Mutational analysis of an antibody Fv designed against a 4Fe-4S binding protein

Target, a 4Fe-4S binding protein: MASAGFDKEFSLKRCEVFVNEEFCKGCGICVHFCPREAIVLSEDFNSKGVNVPVPAHMEKCTGCRLCELYCPDFAIAVQEVT

Starting design: VH: QVQLQQSRAELARPGASVKMSCKASGYDFTGYNMQWVKQRPGQALEWIGYIMPSNGATKNNQKFKDKATLTADKSSSTAYMQLSSLTSDDSAVYYCARSRYGNWYWGQGTTLTVSS VL: DIVLTQSPAILSVTPGDSVSLSCRASQSINSKLHWYQQRSHESPRLLITYATSLKSGIPSRFSGNGSGTDFTLNINSVETEDFGMYFCQQSRSQPKTFGGGTKLEIK

Structure prediction before any mutation:
């Protein structure tokens, strides 16, 4: 068996995560389901009195969108950078 | 440019009270929390608490609940910390720090000396 | 309270050396560990947030690693402006606590 035509160049998708603090209620579901710890929950309240997700380690994000899918308040979105 | 200008050094007697200020400029005062930290000479920093200037709510280290009172004045963009019933253990440098999501920007510190 | 133990207490080096400073937490703090520098007669300055994230404007010779209880601040090729005190701080549990510091001094 031969692996002809294998390209050595791997394309790493870079993603950004956006949090709408007006919608976020601080439930932490997105942080819980992030498999890479790319987002963490803040320990301090924001100006609205909630603990919001912080995209602290975006280099770890794989773009799986689990945070987006599970947010009950539609407060988090994933965008691929082109 | 972001600036936190803290009030000048204080000399106080035991049993007195002192109120320190931290005047903020160069950013939206109500969009960030204001932390307060104590540094005694040769010792680790101690977290006192923070205030949310947007609504005046605080989170306080239980160790300082009867010692430090945190307030803020939105109209002057100034945070305050009052220390009561002073003892020599209160002699320290006190810092304010603007914070958002683990990102702290520190003032220059106010030195308090408590001596008889 | 979560105790942060920093080691060594004093680290004497020559400019150009590479060093590692340790911070150990008494219980897991996940990645909620932050590193500060305090030069003589200055206020603290943030170097690294969340164990590994270098603050904008901090030279790339600084890096952090670790998770859970064991954390390291690395300084590649120490420069003369790097001498001073280094503190770790945890934000996982209240009260927030600081380590006792490591003094980085010229040999």
């Amino acid at each position: 068996m031969a692996s002809a035509g294998f390209d050595k160049e791997f394309s790493l998708k870079r993603c950004e995560v956006f949090v709408n603090e007006e919608f976020c209620k601080g439930c932490g579901i997105c942080v819980h389901f992030c498999p890479r710890e790319a987002i963490v929950l803040s320990e301090d309240f924001n100006s609205k009195g909630v603990n919001v997700p912080v995209p602290a380690h975006m280099e770890k994000c794989t773009g799986c969108r689990l945070c987006e899918l599970y947010c009950p308040d539609f407060a988090i979105a994933v965008q691929e950078v082109t | 440019q972001v600036q936190l200008q803290q009030s000048r050094a204080e000399l106080a007697r035991p049993g007195a009270s002192v109120k320190m200020s931290c005047k903020a400029s160069g950013y939206d005062f109500t969009g960030y929390n204001m932390q307060w930290v104590k540094q005694r000479p040769g010792q680790a920093l101690e977290w006192i608490g923070y205030i949310m200037p947007s609504n005046g709510a605080t989170k306080n280290n239980q160790k300082f609940k009867d010692k430090a009172t945190l307030t803020a004045d939105k109209s002057s963009s100034t945070a305050y910390m009052q220390l009561s019933s002073l003892t020599s253990d209160d002699s320290a440098v006190y810092y304010c720090a603007r914070s958002r999501y683990g990102n702290w920007y520190w003032g220059q510190g106010t030195t308090l000396t408590v001596s008889s | 309270d979560i105790v942060l133990t920093q080691s060594p207490a004093i680290l004497s080096v020559t400019p150009g050396d590479s060093v590692s400073l340790s911070c150990r937490a008494s219980q897991s703090i996940n990645s909620k560990l932050h590193w500060y520098q305090q030069r003589s007669h200055e206020s603290p300055r943030l170097l690294i947030t969340y164990a590994t994230s270098l603050k904008s404007g901090i030279p790339s010779r600084f890096s952090g690693n670790g998770s859970g209880t064991d954390f390291t601040l690395n300084i590649n090729s120490v420069e003369t402006e790097d001498f001073g005190m280094y503190f770790c701080q945890q934000s996982r549990s209240q009260p927030k606590t600081f380590g006792g510091g490591t003094k980085l001094e010229i040999k």

The site comprised target Val19, Val40, Leu41 and Pro53 to Pro55 in strands, Glu59 in a helix, and Glu21, Glu43 to Ser47, Val52, Ala56 and His57 in loops. Binder residues are marked heavy or light, and numbering is sequential along each chain. All structures and binding effects described here were predicted by computation, and none was measured.

1. Light S91G yielded a binder predicted to grip the target more firmly than the starting design. The serine, in CDR-L3, had rested against target Glu43, which the glycine hardly reached. Light His34 now packed against Glu43 and hydrogen-bonded to it, light Tyr50 gained packing with target His57, and light Lys32 lost its salt bridge to Glu43. Removing the side chain may have let the glutamate settle beside the histidine. This mutant became the working design.

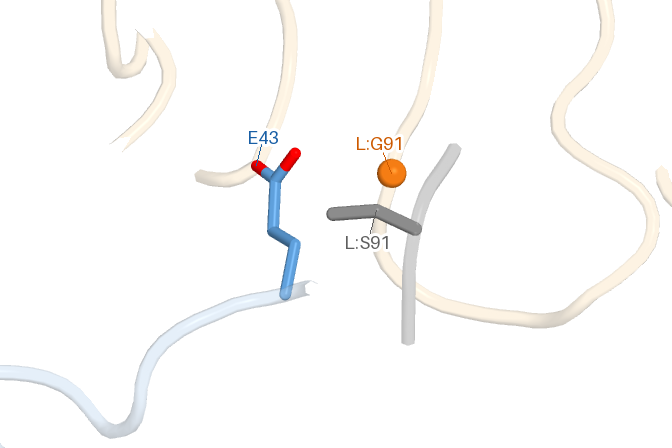
Light S91G beside target Glu43, with the old side chain gray, the new one orange and the target blue, as in all close-ups. Each close-up shows one of several predicted models, with close polar atoms joined by dashes; a bond that most other predictions lack is treated as absent in the text.

2. The light Y50L mutant was expected to bind far less avidly than the working design. In CDR-L2, the tyrosine had lain across target Val40, Val54, Ala56 and His57, with a backbone hydrogen bond to the last. Leucine kept only the Ala56 contact, although light Ser53 gained a hydrogen bond to target His57. The smaller, branched side chain apparently could not cover this largely nonpolar patch as the ring had. Tyrosine was retained.

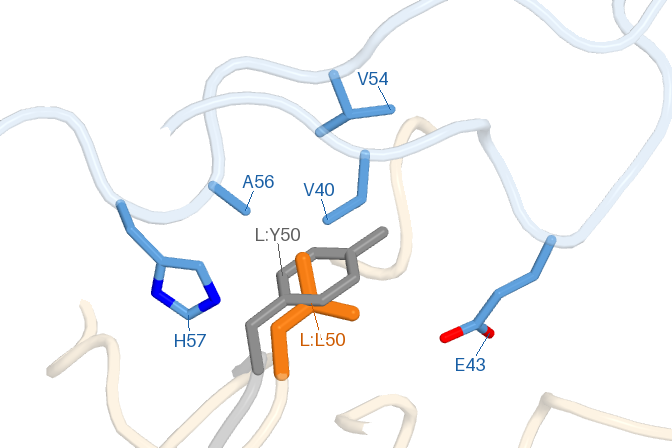
Light Y50L with target Val40, Glu43, Val54, Ala56 and His57.

3. Carrying heavy N55Y and heavy Y101F, the binder was impaired in predicted binding. In CDR-H2, heavy Asn55 had only grazed target Ser47, whereas tyrosine packed against Ser47 and Lys48 and hydrogen-bonded to the Lys48 backbone. In CDR-H3, heavy Phe101 still met target Glu21, Val52 and Val54 but lacked the hydroxyl that had bonded to Glu21. Light Tyr50 also lost its packing with target His57. The missing bond may have outweighed the gains, but neither mutation was tested alone. Both were discarded.

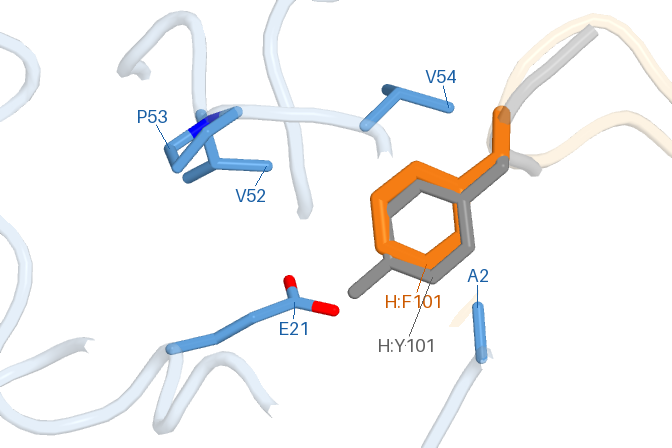
Heavy Y101F with target Glu21, Val52, Pro53 and Val54.

4. With heavy Q35Y, recognition of the target was predicted to deteriorate sharply. The glutamine, in CDR-H1, had hydrogen-bonded to target Asp44. The mutant could not be placed reliably on the target, so its contacts were unknown. A bulky, rigid ring plausibly did not fit where a flexible amide had met the carboxylate, and the mutation was dropped.

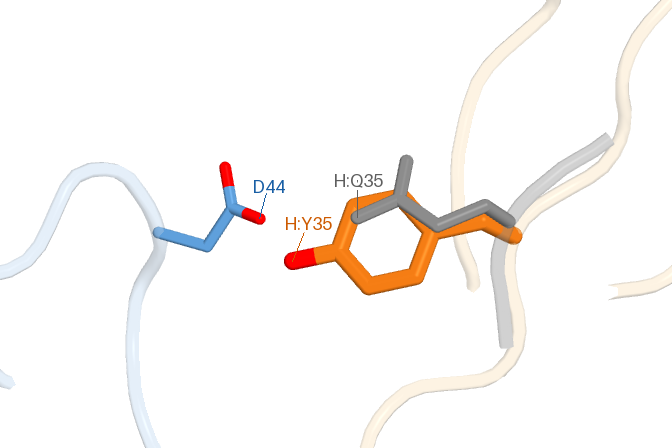
Heavy Q35Y near target Asp44, with the variant laid onto the earlier design's pose.

5. After light G91V, the binder showed a loss in computed affinity relative to the working design. Valine packed directly against target Glu43, but light His34 lost both its hydrogen bond and its packing there, and light Lys32 lost its packing too. New hydrogen bonds from light Tyr50 to target Glu43 and from light Thr52 to target His57 did not compensate. Together with round 1, this suggested that a side chain here obstructed a better partner for the glutamate. Glycine stayed.

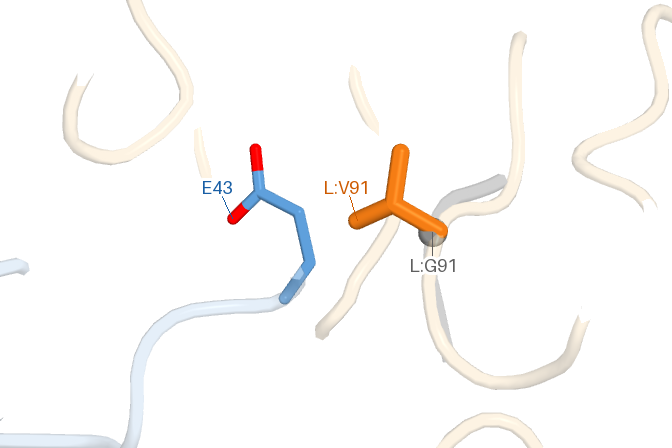
Light G91V beside target Glu43.

6. Light K32Y produced a binder modelled as holding the target more firmly than the working design. Like the lysine, this CDR-L1 tyrosine hydrogen-bonded to the backbone of target Leu41 and lay against Glu43, but it also reached Val40. Light Lys96 meanwhile gained a salt bridge to target Glu43. The ring probably helped by adding nonpolar contact while preserving a hydrogen-bond donor. The mutation was carried forward.

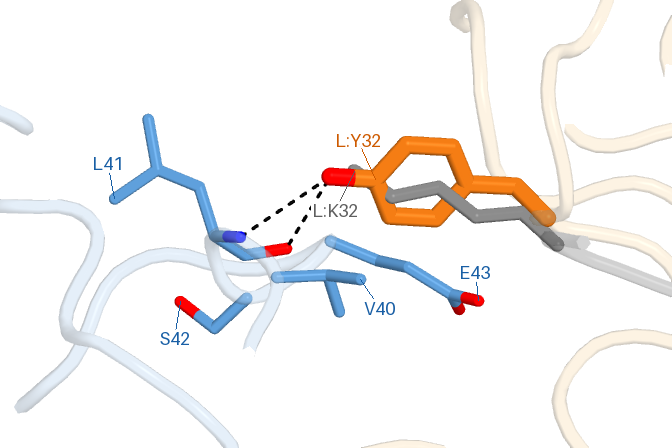
Light K32Y with target Val40, Leu41, Ser42 and Glu43.

7. The heavy N33R mutant was predicted to bind much less avidly than the working design. In CDR-H1, arginine kept the asparagine's hydrogen bond to the target Phe45 backbone and added a salt bridge to Asp44, while the light chain gained hydrogen bonds to target Asp44, His57 and Glu59. However, heavy Gln35 lost its bond to target Asp44, heavy Tyr50 its bond to the Phe45 backbone, and heavy Met52 its packing with Phe45. The long side chain seemed to disrupt a closely fitted network, and it was rejected.

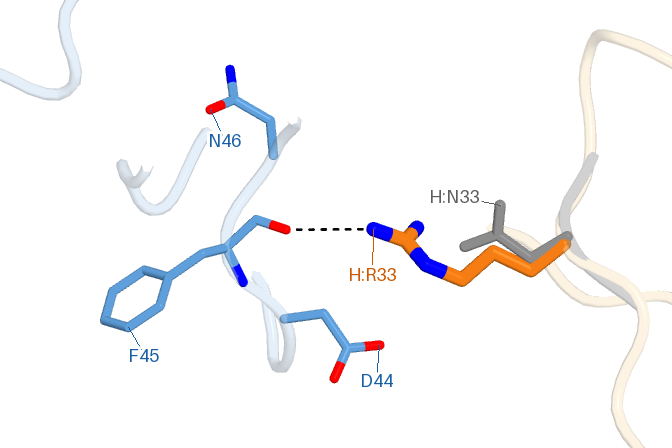
Heavy N33R with target Asp44, Phe45 and Asn46, the old binder laid onto the new pose.

8. Carrying heavy M52I and heavy Y101R, the binder was improved in predicted binding. In CDR-H2, methionine had contacted target Phe45, whereas isoleucine contacted Ser47. At heavy position 101, tyrosine had hydrogen-bonded to target Glu21 and covered Val52 and Val54. Arginine gave up Val52, kept Val54, packed against Glu21 with a salt bridge, and hydrogen-bonded to the Val19 backbone. Charge pairing was a plausible source of the gain, although the two mutations were not separated. Both entered the working design.

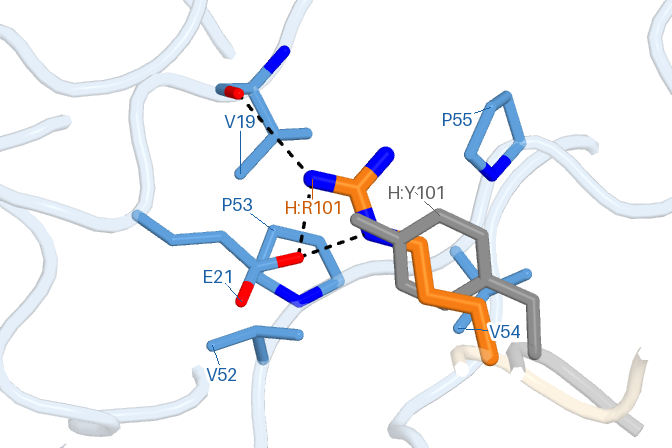
Heavy Y101R with target Val19, Glu21 and Val52 to Pro55.

9. With heavy T30L, recognition was expected to continue essentially unaltered. Threonine and leucine at this CDR-H1 position both only skimmed target Ser47, so the added hydrophobic bulk presumably had little to bury itself against. The working design kept threonine.

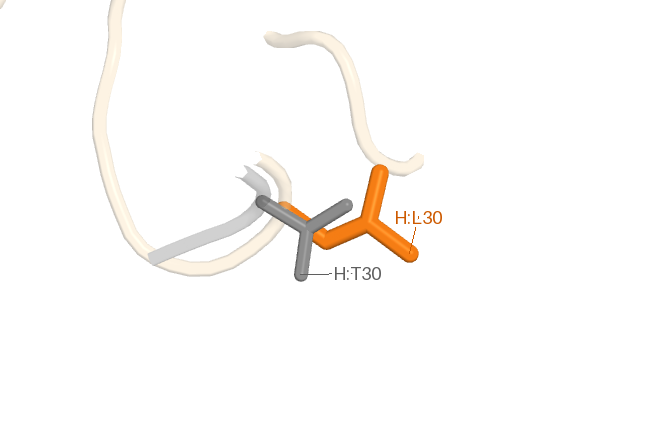
Heavy T30L, with no target residue close enough to be drawn.

10. After heavy N33D and light Y32N, the binder showed a large loss in predicted affinity. Heavy Asn33 had bonded to the target Phe45 backbone, and light Tyr32 had engaged target Val40, Leu41 and Glu43. No dependable model of the mutant complex emerged. Aspartate may have been repelled by target Asp44, and asparagine may have been too short to replace the ring, but their effects could not be told apart. Neither was kept.

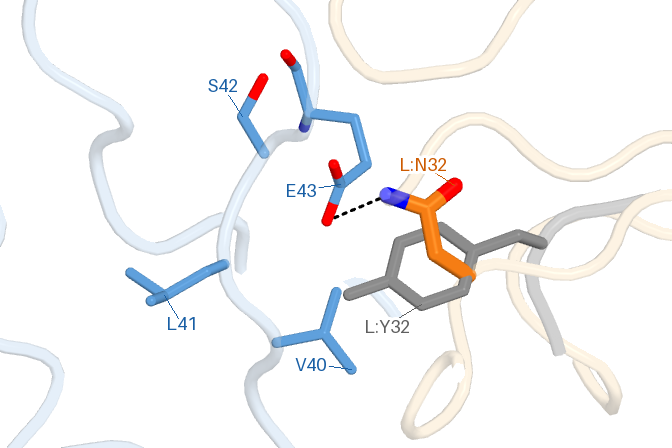
Light Y32N with target Val40, Leu41, Ser42 and Glu43.

11. Heavy S54T yielded a binder predicted to grip about as firmly as the working design. The CDR-H2 serine had hydrogen-bonded to the backbone of target Ser47, and threonine packed against that residue instead. The exchange appeared to be an even one, and serine remained.

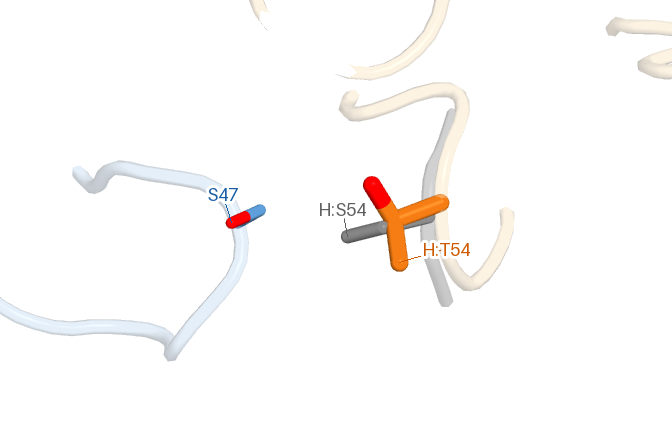
Heavy S54T beside target Ser47.

12. The heavy S54L mutant was expected to bind much as the working design did. Leucine, which has no hydroxyl, likewise replaced the hydrogen bond with packing against target Ser47. The bond therefore seemed dispensable, perhaps because water could satisfy that backbone equally well. The mutation was not adopted.

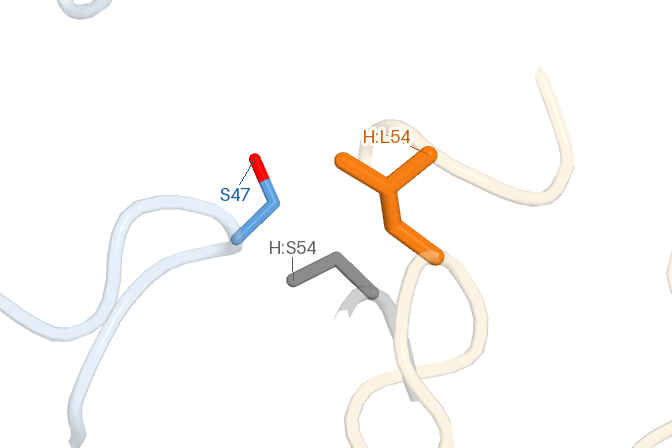
Heavy S54L beside target Ser47.

13. Carrying heavy G31L, the binder was roughly unchanged in modelled binding. Neither glycine nor leucine made more than glancing contact with target Ser47. Like its neighbour in round 9, this CDR-H1 position appeared to lie at the rim of the interface, and glycine was left in place.

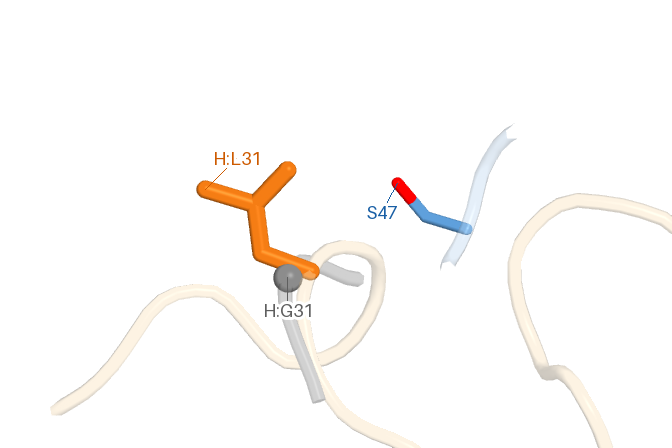
Heavy G31L near target Ser47.

14. With light S31V, recognition was predicted to remain about the same. The CDR-L1 serine had hydrogen-bonded to target His57, whereas valine leaned against it, and light Lys96 lost its salt bridge to target Glu43. An imidazole accepts both polar and nonpolar neighbours, so the new packing may have offset the losses. Serine was retained.

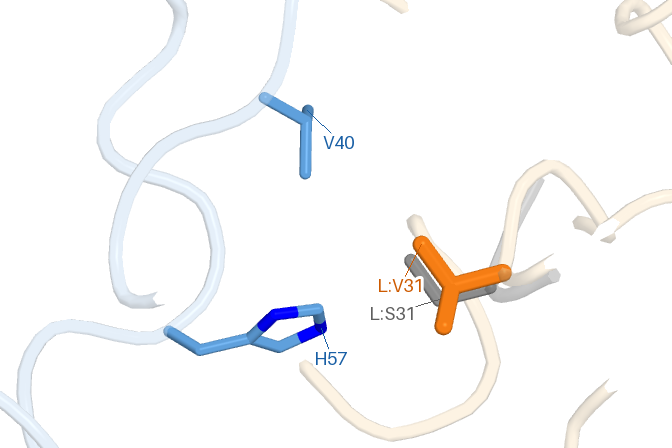
Light S31V with target Val40 and His57.

15. After heavy R101K, the binder showed approximate parity in computed affinity with the working design. Lysine preserved the salt bridge to target Glu21 and the contact with Val54, but lost the packing against Glu21 and the bond to the Val19 backbone. A positive charge on a long side chain thus seemed to matter more than arginine's extra contacts. Arginine stayed.

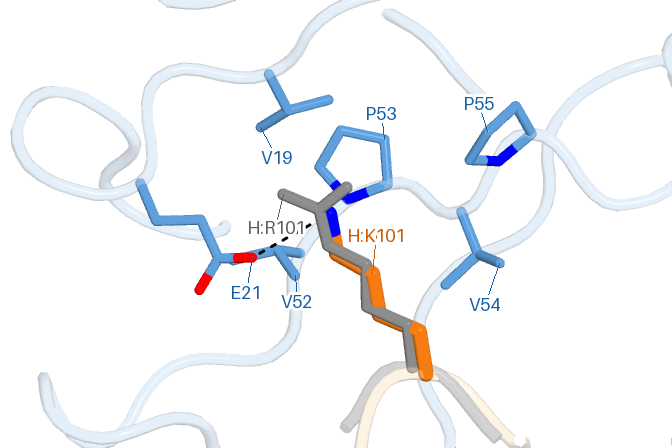
Heavy R101K with target Val19, Glu21 and Val52 to Pro55.

16. Heavy S99N gave a binder predicted to hold the target less firmly than the working design. The CDR-H3 serine had scarcely reached target Asp44, whereas asparagine hydrogen-bonded to it, and heavy Ile52 gained contact with target Asn46. These added contacts did not explain the decline, and the mutation was set aside.

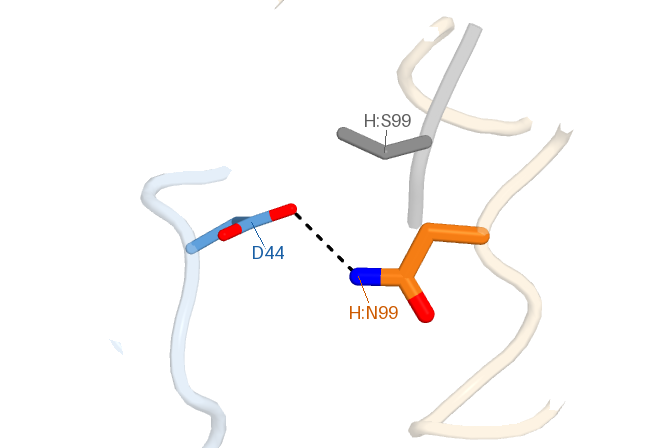
Heavy S99N beside target Asp44.

17. The light Y32L mutant was expected to bind less avidly than the working design. Leucine still lay against target Glu43 but lost the Val40 contact and the hydrogen bond to the Leu41 backbone. Hydrophobicity alone apparently could not replace the reach and hydroxyl of tyrosine, which was retained.

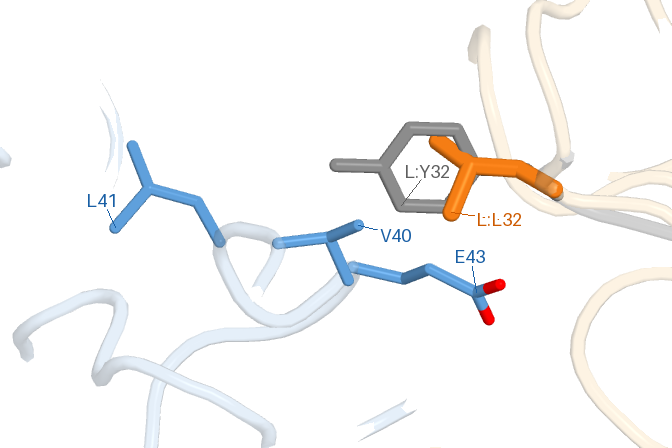
Light Y32L with target Val40, Leu41 and Glu43.

The best design was that of round 8, carrying light S91G, light K32Y, heavy M52I and heavy Y101R. It was predicted to bind far better than the starting design, and its interface was modelled with confidence.

Final design: VH: QVQLQQSRAELARPGASVKMSCKASGYDFTGYNMQWVKQRPGQALEWIGYIIPSNGATKNNQKFKDKATLTADKSSSTAYMQLSSLTSDDSAVYYCARSRRGNWYWGQGTTLTVSS VL: DIVLTQSPAILSVTPGDSVSLSCRASQSINSYLHWYQQRSHESPRLLITYATSLKSGIPSRFSGNGSGTDFTLNINSVETEDFGMYFCQQGRSQPKTFGGGTKLEIK

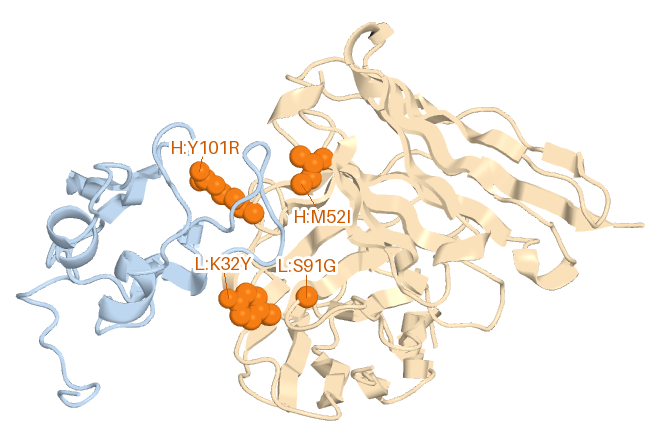
The whole final complex, with the target pale blue, the binder pale orange and the side chains that differ from the start as orange spheres.

Overall, the predictions favored tyrosine over leucine at light positions 32 and 50, the first meeting target Val40, Glu43 and the Leu41 backbone, and the second covering target Val40, Val54, Ala56 and His57. They also favored basic partners for the acidic residues: arginine or lysine at heavy position 101, alongside heavy Arg100, for target Glu21, and light Lys96 for target Glu43 and Asp44. Glycine was preferred at light position 91, apparently leaving room for light His34 to meet target Glu43.

Around target Asp44 and Phe45, the predictions favored keeping the neutral polar set of heavy Asn33, Gln35 and Ser99, beside heavy Tyr50. Heavy positions 30, 31 and 54 and light position 31 tolerated the mutations tried, without benefit. The changes to avoid were removing the rings at light positions 32 and 50, filling the space at light position 91, and enlarging the side chains around target Asp44, even when doing so added a hydrogen bond or salt bridge.